Designing a minibinder against sarcosine oxidase subunit gamma

The target is a sarcosine oxidase subunit gamma family protein from Sphingobium sp.

Target sequence: MADNCTLSPLGWRGLWDVTLASGPWRDADEAVLRQPADGRLVFAAAPHRRLVIARRDAPGPALDDLPARLVDVSDNWRVLEITGSGGRELLARGVEIDISPSALPIGGVCQTICAGVPVIVHALDDATIELFITASYAPWLAKWLAASLWVMTGRAG

Starting binder, the first template: DDFEEILRRFMEIARRAREKNGPDAEEFFEPYEPRLDELFDEAFDGFDDETYEKFDELFEEMDKALDEEFA

A model of the two together, with the target as the first chain:
């Protein structure tokens, strides 16, 4: 029997696309993107490109002297919080990659496709997933997830 | 919690529409899709009592339309 999980919109988060003018990010340079240490995430979207994810009202990364372009892309994404022990099982119905705890551990972030929609999956803790959905598809994917949850759990009534 | 209730109400309307129209249920939704999408997007910006009431109003309109098709 499917476990409980719930879907909640979180509003948007601060997201910045940070792209080096040339070459891949190096660890020492990437460390700048993790400041301030407020729980923000740095996701490697490509060798030259990073996505910085923070709270809605947090400051964007300070690039210092790095030769990089910074673009605020917060409006391109919507965030759906999935809470409860059944969240990974729910997402597994639509994602095309392994998101089990061994493949996507707590704190892990991956970019994938869920039911044909580009998403970023963040395993916040053992019972919470933050699903970042391309803004134009967010209403559709929310409805798709609700249908899937209904199959998993709604039959109890 | 309230957003979960909105999703459940949507799925109930979808079930009713499919029960009555079979595979053509999508035609029932077509006039409502722009308003539904707008409200879902509003919910992602900040789900509050006002947003809930807008969904409630729309869902009541849709339920009534389904009732009239079966009358």
């Amino acid at each position: 029997m499917a476990d409980n999980c719930t879907l909640s919109p979180l509003g948007w988060r601060g997201l910045w696309d940070v792209t080096l003018a040339s070459g891949p990010w190096r660890d020492a340079d990437e460390a700048v993107l993790r400041q301030p240490a407020d729980g923000r995430l740095v996701f490697a979207a490509a060798p030259h490109r990073r996505l910085v994810i923070a709270r809605r009202d947090a400051p964007g990364p300070a690039l210092d002297d790095l030769p990089a372009r910074l673009v605020d892309v917060s409006d391109n994404w919507r965030v759906l919080e999935i809470t409860g022990s059944g969240g990974r099982e729910l997402l597994a119905r639509g994602v095309e990659i392994d998101i089990s705890p061994s493949a996507l551990p707590i704190g892990g972030v991956c970019q994938t496709i869920c039911a044909g929609v580009p998403v970023i999956v963040h395993a916040l803790d053992d019972a919470t997933i933050e699903l970042f959905i391309t803004a134009s598809y967010a209403p559709w994917l929310a409805k798709w997830l609700a249908a899937s949850l209904w199959v998993m759990t709604g039959r109890a009534g | 919690d309230d957003f979960e209730e909105i999703l459940r109400r949507f799925m109930e309307i979808a079930r009713r529409a499919r029960e009555k129209n079979g595979p053509d249920a999508e035609e029932f939704f077509e006039p409502y899709e722009p308003r539904l999408d707008e409200l879902f997007d509003e919910a992602f910006d900040g789900f509050d009592d006002e947003t809930y009431e807008k969904f409630d109003e729309l869902f009541e309109e849709m339920d009534k339309a389904l009732d009239e098709e079966f009358a």

None of these binders has been made or tested, so structures and binding outcomes alike are computed predictions.

Round 1. Q: In the binder's first helix, F3 rests against target L7 and P9, and the binder's own L7 meets target L7 and A146. Should I worry that F3M+L7S might wreck binding? A: Yes, binding is predicted to worsen, so the template stays. The variant has no reliable placement on the target. Losing an aromatic ring and making a leucine small and polar probably thins the hydrophobic contact, though the two effects cannot be separated.

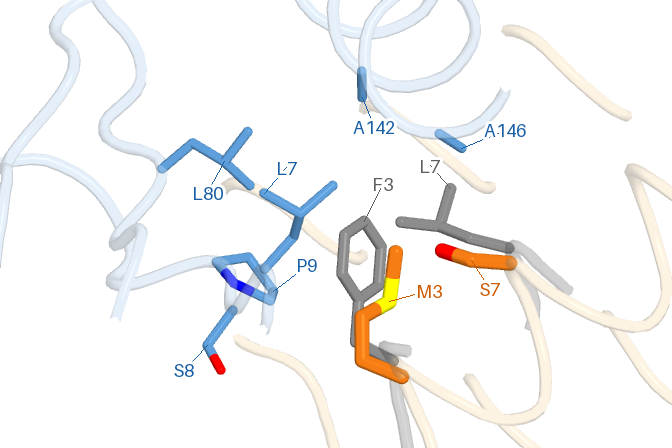
F3M+L7S overlaid on the template's pose, with old side chains in gray, new ones in orange, and target L7, S8, P9, L80, A142 and A146 in blue. Each close-up shows one of several predicted models, with close polar atoms joined by dashes; the text goes by what most predictions agree on, which may be fewer bonds.

Round 2. Q: Binder E12, also in the first helix, grazes target W150. If we swap in E12K, does the binder hold on any differently? A: Yes, its predicted hold weakens, and the swap is dropped. No dependable pose emerges. The charge reversal may upset the local electrostatics, but so faint a contact explains little.

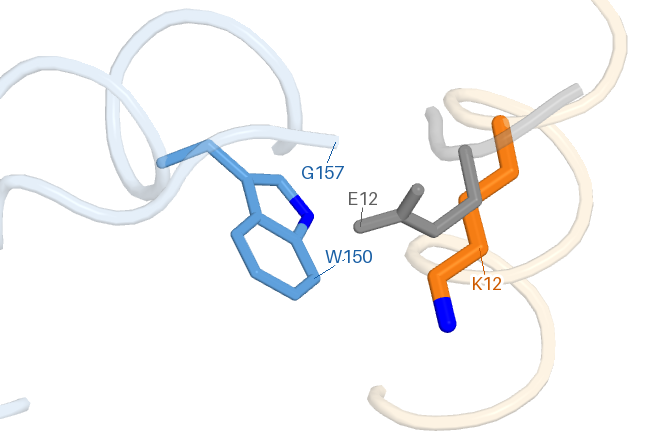
E12K with target W150 and G157.

Round 3. Q: In the binder's second helix, D41 forms a salt bridge with target R78. Is D41E predicted to bind more strongly? A: No, it is predicted to bind more weakly, and D41 stays. The variant's position is uncertain. Glutamate keeps the charge but adds a methylene group, so reach may matter here.

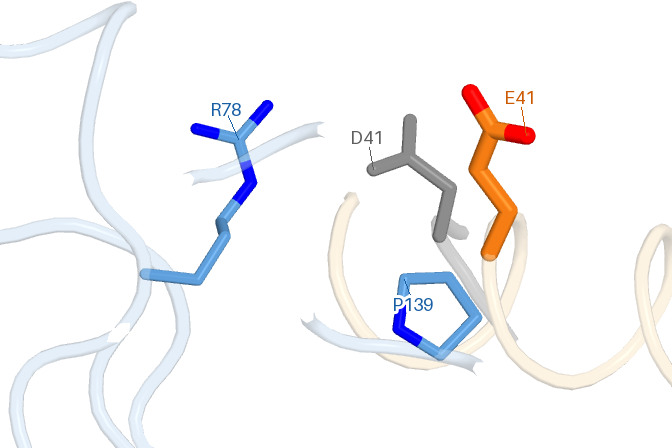
D41E with target R78 and P139.

Round 4. Q: One turn along, binder D45 also pairs with target R78. I'm worried D45Y might wreck binding. Should I be? A: Yes, modelled binding worsens, and the template is kept. The new contacts cannot be assigned, but neutral tyrosine cannot form a salt bridge with arginine, which is a likely cost.

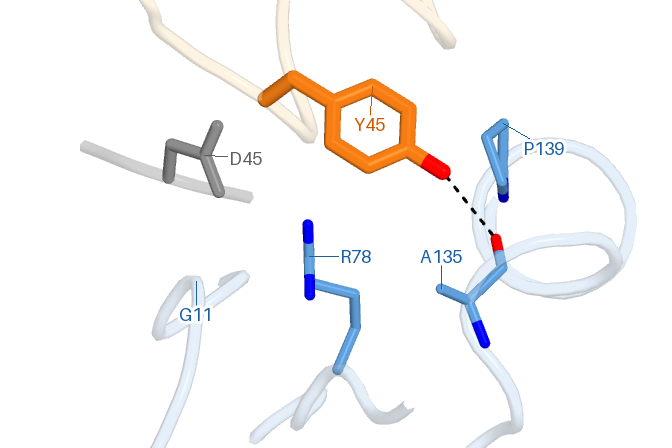
D45Y with target G11, R78, A135 and P139.

Round 5. Q: A43, in the binder's second helix, only brushes target P9. Does swapping in A43V change the binder's hold? A: Yes, the hold is predicted to loosen, so alanine stays. The variant finds no convincing pose. Alanine is compact and favors a helix, and the branched valine may fit this spot less comfortably.

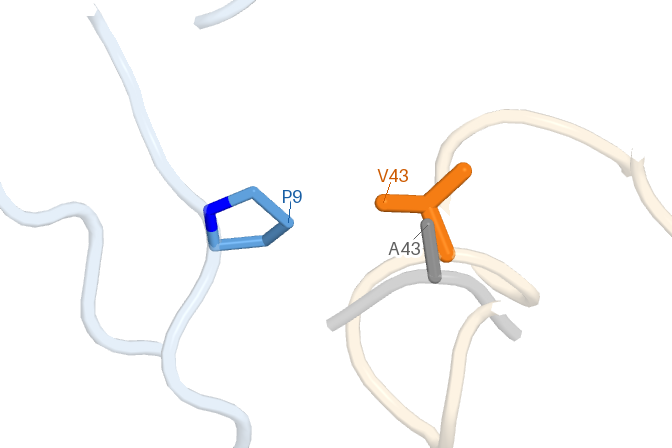
A43V with target P9.

Round 6. Q: Binder D37, in the second helix, makes a salt bridge with target K143. Is D37P predicted to bind more strongly? A: No, weaker binding is expected, and the swap is discarded. Its placement is unresolved. Proline removes the charge and lacks the backbone NH that helical hydrogen bonding needs, so either loss could be responsible.

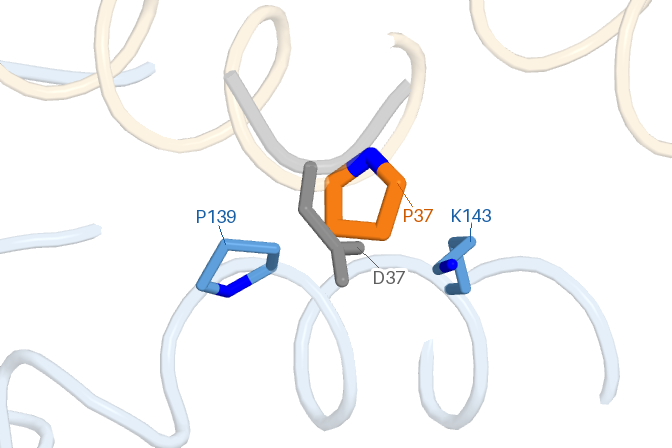
D37P overlaid on the template's pose, with target P139 and K143.

Round 7. Q: Binder A43 has just its light contact with target P9. Should I fear for binding with A43K? A: Yes, predicted binding falls, and the template is unchanged. There is no trustworthy pose to inspect. A long, charged side chain may be hard to accommodate where alanine has only a methyl group.

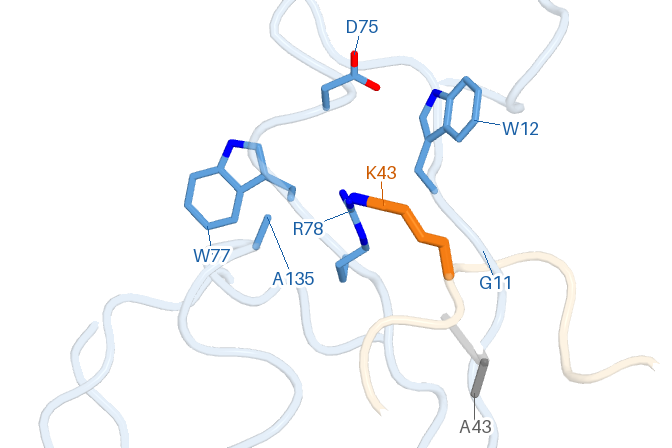
A43K overlaid on the template's pose, with target G11, W12, D75, W77, R78 and A135.

Round 8. Q: A43G removes the methyl group from that same binder residue beside target P9. Does the binder hold on any differently? A: Yes, its computed grip weakens, and A43 is retained. The pose is again uncertain. With both larger and smaller residues faring worse, alanine plausibly offers a useful combination of size and helix stability.

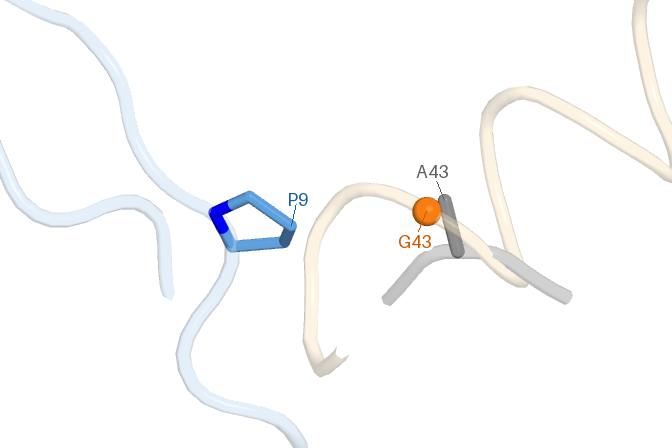
A43G overlaid on the template's pose, with target P9.

Round 9. Q: Binder F3 lies against target L7 and P9, while binder A43 skims that proline. Is F3L+A43S predicted to bind more strongly? A: No, the prediction is for weaker binding, and neither swap is kept. No clear contacts emerge. Leucine may cover less surface than the ring, and serine favors a helix less than alanine, but either could account for the result.

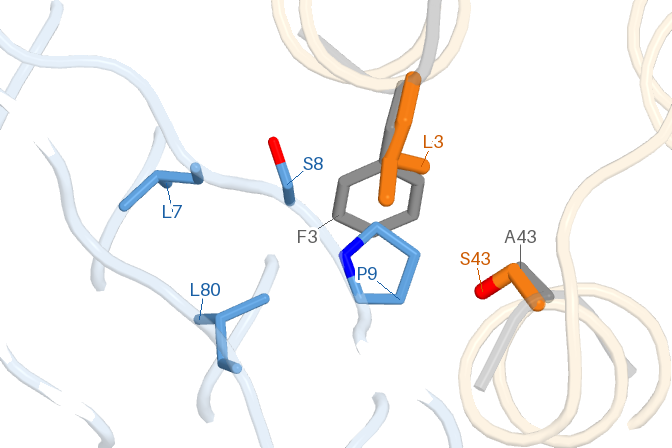
F3L+A43S overlaid on the template's pose, with target L7, S8, P9 and L80.

Round 10. Q: Binder L7 touches target L7 and A146, and F47, in a binder loop, leans on target P9. Should I worry about L7M+F47E? A: Yes, binding is expected to suffer, so the template stands. The variant cannot be placed with confidence. Methionine is more flexible than leucine, and glutamate puts a charge where a ring meets proline. Either might loosen the nonpolar packing.

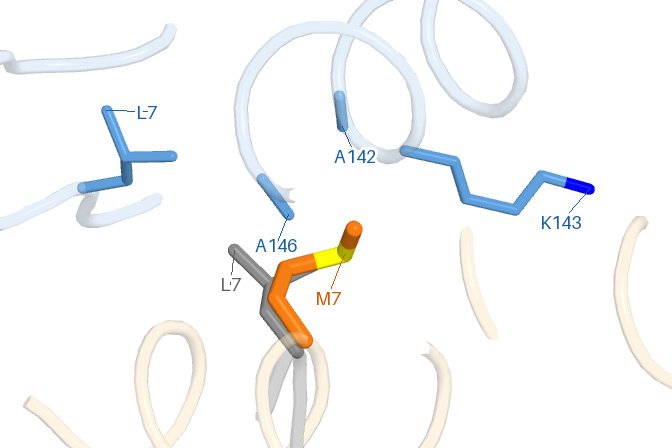
L7M overlaid on the template's pose, with target L7, A142, K143 and A146.

Round 11. Q: Binder L7 sits against target L7 and A146, and binder R8 just reaches target W150. If we swap in L7I+R8L, does the hold change? A: Yes, it is predicted to slacken, and both swaps are dropped. The binding geometry is unclear. Isoleucine branches closer to the backbone and may fit less well, while R8L may leave a greasy side chain exposed.

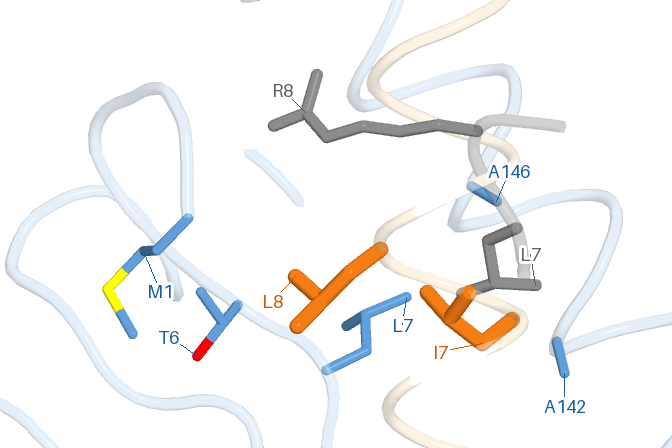
L7I+R8L with target M1, T6, L7, A142 and A146.

Round 12. Q: Binder F3 covers target L7 and P9, and F40, in the binder's second helix, covers target P139 and K143. Is F3Y+F40W predicted to bind more strongly? A: No, computed binding is weaker, and both phenylalanines stay. No reliable pose is found. Both replacements are aromatic but larger and more polar, which suggests that a ring alone is not enough at one or both sites.

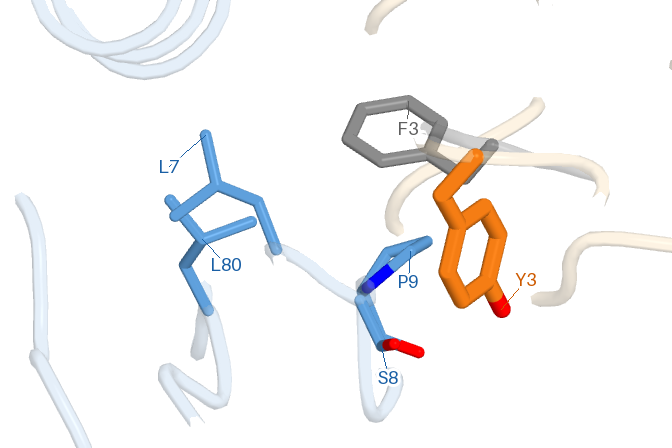
F3Y overlaid on the template's pose, with target L7, S8, P9 and L80.

Round 13. Q: Target P9 is touched lightly by binder A43 and more fully by binder F47. I'm worried A43R+F47N might wreck binding. Should I be? A: Yes, predicted binding declines, and the template remains. The new contacts are uncertain. Arginine may be awkward in alanine's place, and asparagine gives up the ring against the proline, but their shares of the loss are unknown.

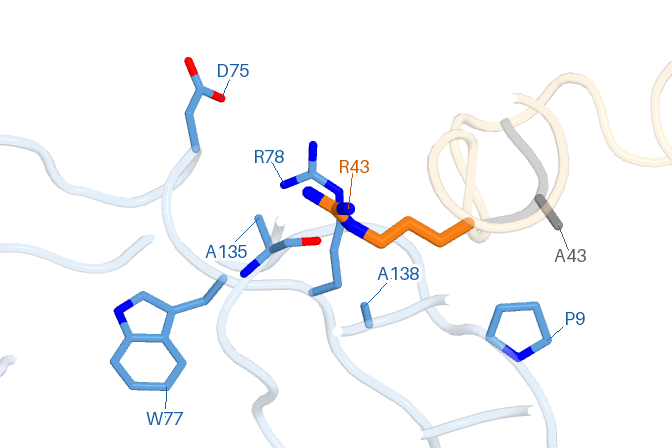
A43R overlaid on the template's pose, with target P9, D75, W77, R78, A135 and A138.

Round 14. Q: In the binder's first helix, F10 lies along target K143, and R15 has no lasting target contact. If we swap in F10Y+R15H, does the binder hold on any differently? A: Yes, it is predicted to hold on far better, and this variant becomes the template. Y10 keeps the contact with target K143, and H15 lightly touches target W150 and G157. Elsewhere, binder F3 gains target L80, binder F40 gains target A142, and binder F44 trades target P9 and V79 for I133. The contact between the two chains' L7 residues is lost. Tyrosine keeps a ring beside the lysine while adding a polar tip, and histidine is shorter than arginine and mostly neutral. Together they may let the binder seat its phenylalanines better, though neither swap can be credited alone.

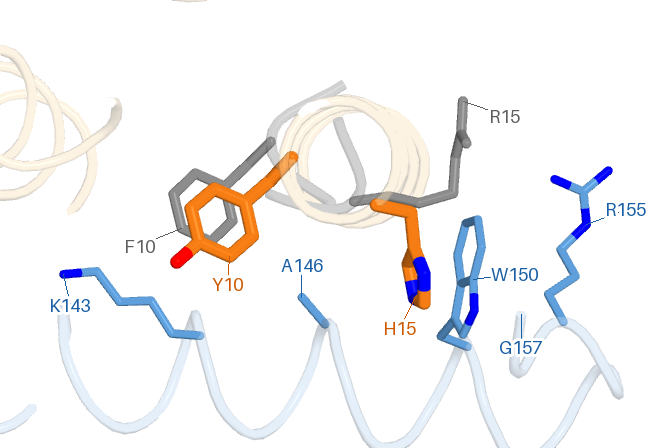
F10Y+R15H with target K143, A146, W150, R155 and G157.

Round 15. Q: In this template, binder L7 nestles against target L145 and A146, and E33, in the binder's second helix, forms a salt bridge with target K143. Is L7E+E33L predicted to bind more strongly? A: No, it is predicted to bind far more weakly and is set aside. The binder adopts a different pose, with E7 grazing target P47 and L33 against target A21 and H48. Putting a charge into a hydrophobic contact while removing a salt bridge probably makes the earlier pose unfavorable.

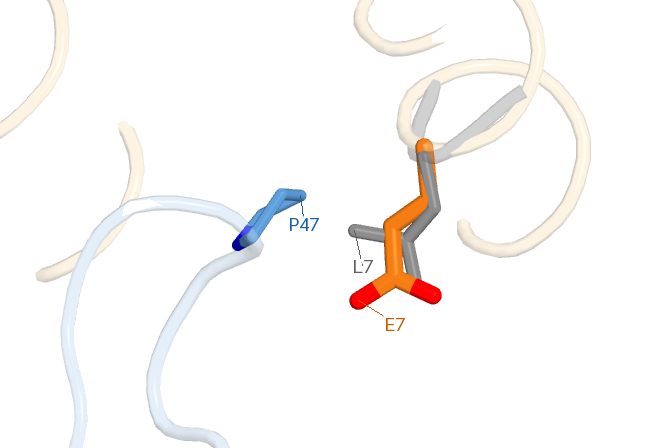
L7E with target P47, with the template overlaid on the variant's pose.

Round 16. Q: E4, in the binder's first helix, touches target T6 and hydrogen-bonds to the backbone of target L7, while binder E33 pairs with target K143. Should I worry about E4G+E33Y? A: No, predicted binding is about the same, and the template is kept. G4 only skims target L7, and Y33 only skims target K143. Binder F40 also loses its contact with that lysine, but binder D41 gains a salt bridge with target R78. That gain may offset the losses, or the two glutamates may contribute little overall.

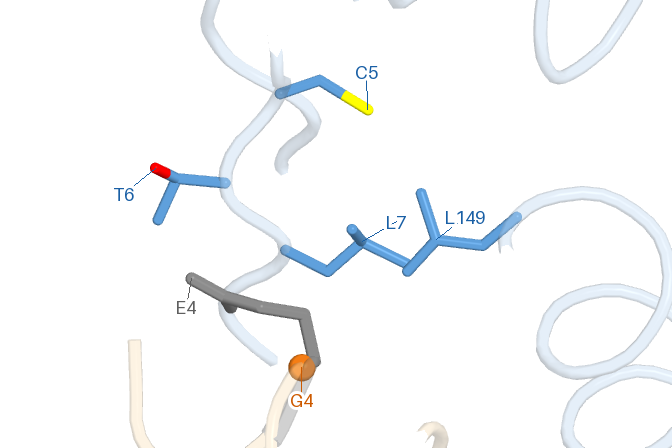
E4G with target C5, T6, L7 and L149.

Round 17. Q: Binder E4 still meets target T6 and bonds to the backbone of target L7. Does swapping in E4T change the hold? A: Yes, the modelled hold improves, and T4 joins Y10 and H15 in the template. Threonine keeps the hydrogen bond, although the contact with target T6 goes. A short, neutral side chain may make that bond at a lower cost in lost flexibility and shed water than a long, charged one.

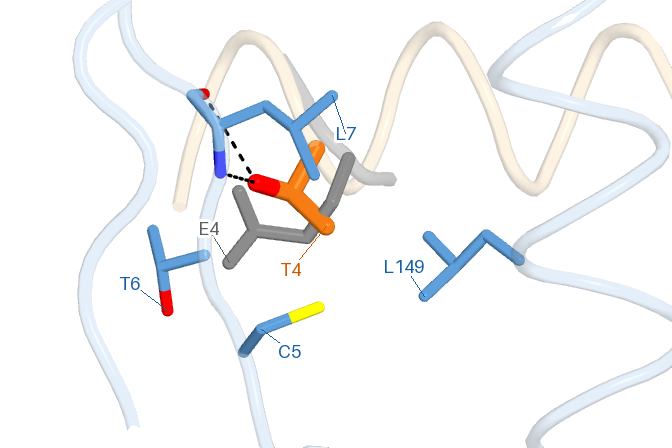
E4T with target C5, T6, L7 and L149.

Round 18. Q: D2, at the start of the binder's first helix, makes no persistent contact with the target. Is D2E predicted to bind more strongly? A: No, predicted binding is comparable, and D2 stays. E2 makes no lasting contact either, so a swap that preserves the charge probably changes little that the target encounters.

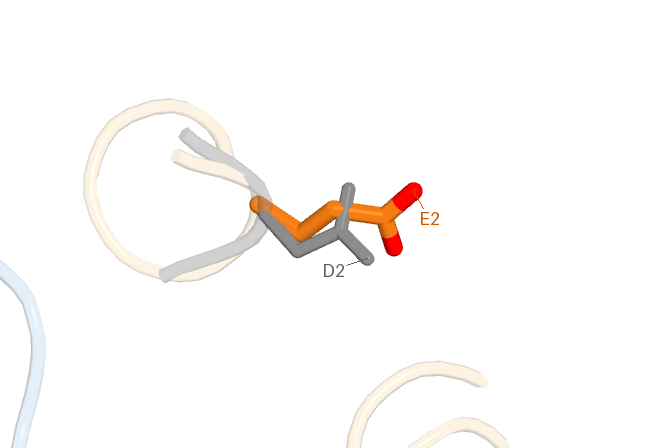
D2E, with no target residue near enough to be drawn.

Round 19. Q: D1, at the binder's tip, brushes target T6, L7 and S8, and binder D41 now rests on target P139. Should I worry that D1P+D41P might wreck binding? A: Yes, binding is predicted to worsen greatly, and neither swap is kept. P1 has no steady contact, while P41 still meets target P139. Binder T4 picks up target T6 and binder F44 picks up target P9, but binder E33 and D37 both lose their salt bridges to target K143, and D37 also leaves target P139. A proline within the second helix may distort the stretch carrying those acids, although a part for D1P cannot be excluded.

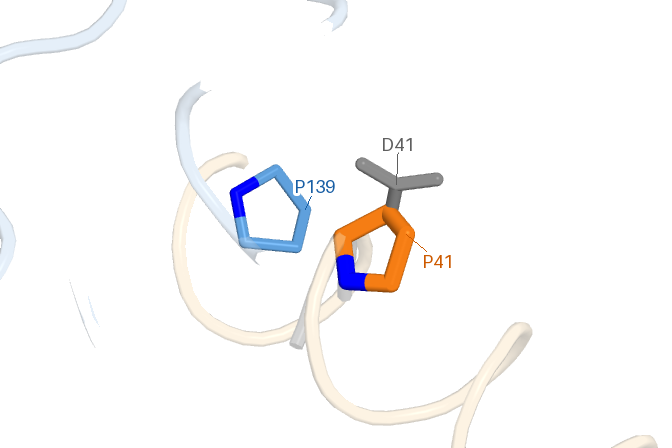
D41P with target P139.

The best design overall is the template from round 17, which carries E4T+F10Y+R15H and is predicted to bind far better than the starting binder, with a confidently modelled interface.

Final sequence: DDFTEILRRYMEIAHRAREKNGPDAEEFFEPYEPRLDELFDEAFDGFDDETYEKFDELFEEMDKALDEEFA

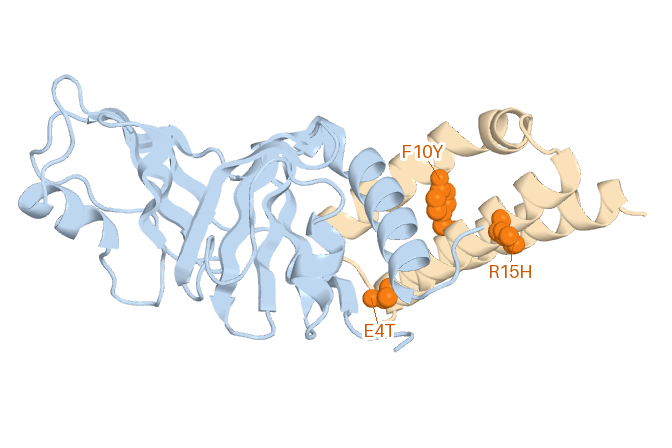
The whole final complex, with the target in pale blue, the binder in pale orange, and side chains that differ from the start as orange spheres.

What does this target want from a binder? The predictions favor a hydrophobic center spread over two helices. From the binder's first helix, F3 covers target L7, P9 and L80, binder L7 meets target L7, A142 and A146, and binder M11 meets target A146, A147 and W150. From the second, F40 lies on target P139, A142 and K143, and binder F44 on target R78, L80, I133, A138 and A142. The case for binder M11 and F44 rests on contacts alone, and the other three are only ever changed alongside another position.

Around that center, the predictions favor a short, neutral hydrogen-bonding residue, threonine, at binder position 4, facing the backbone of target L7. They also favor the pairing of binder Y10 against target K143 with binder H15, which in the final model joins binder E12 against target W150. Acids complete the interface: binder E33 and D37 pair with target K143, and binder D45 with target R78. Of these, E33 looks replaceable, at least together with E4G.

The predictions argue against prolines within the binder's second helix, against replacing its small A43, and against E12K or D45Y. Paired swaps also suggest avoiding polar or charged residues in place of binder L7 or F47. Even a conservative change such as D41E lowers predicted binding in the starting design, so the size and shape of a side chain appear to matter here along with its chemical class.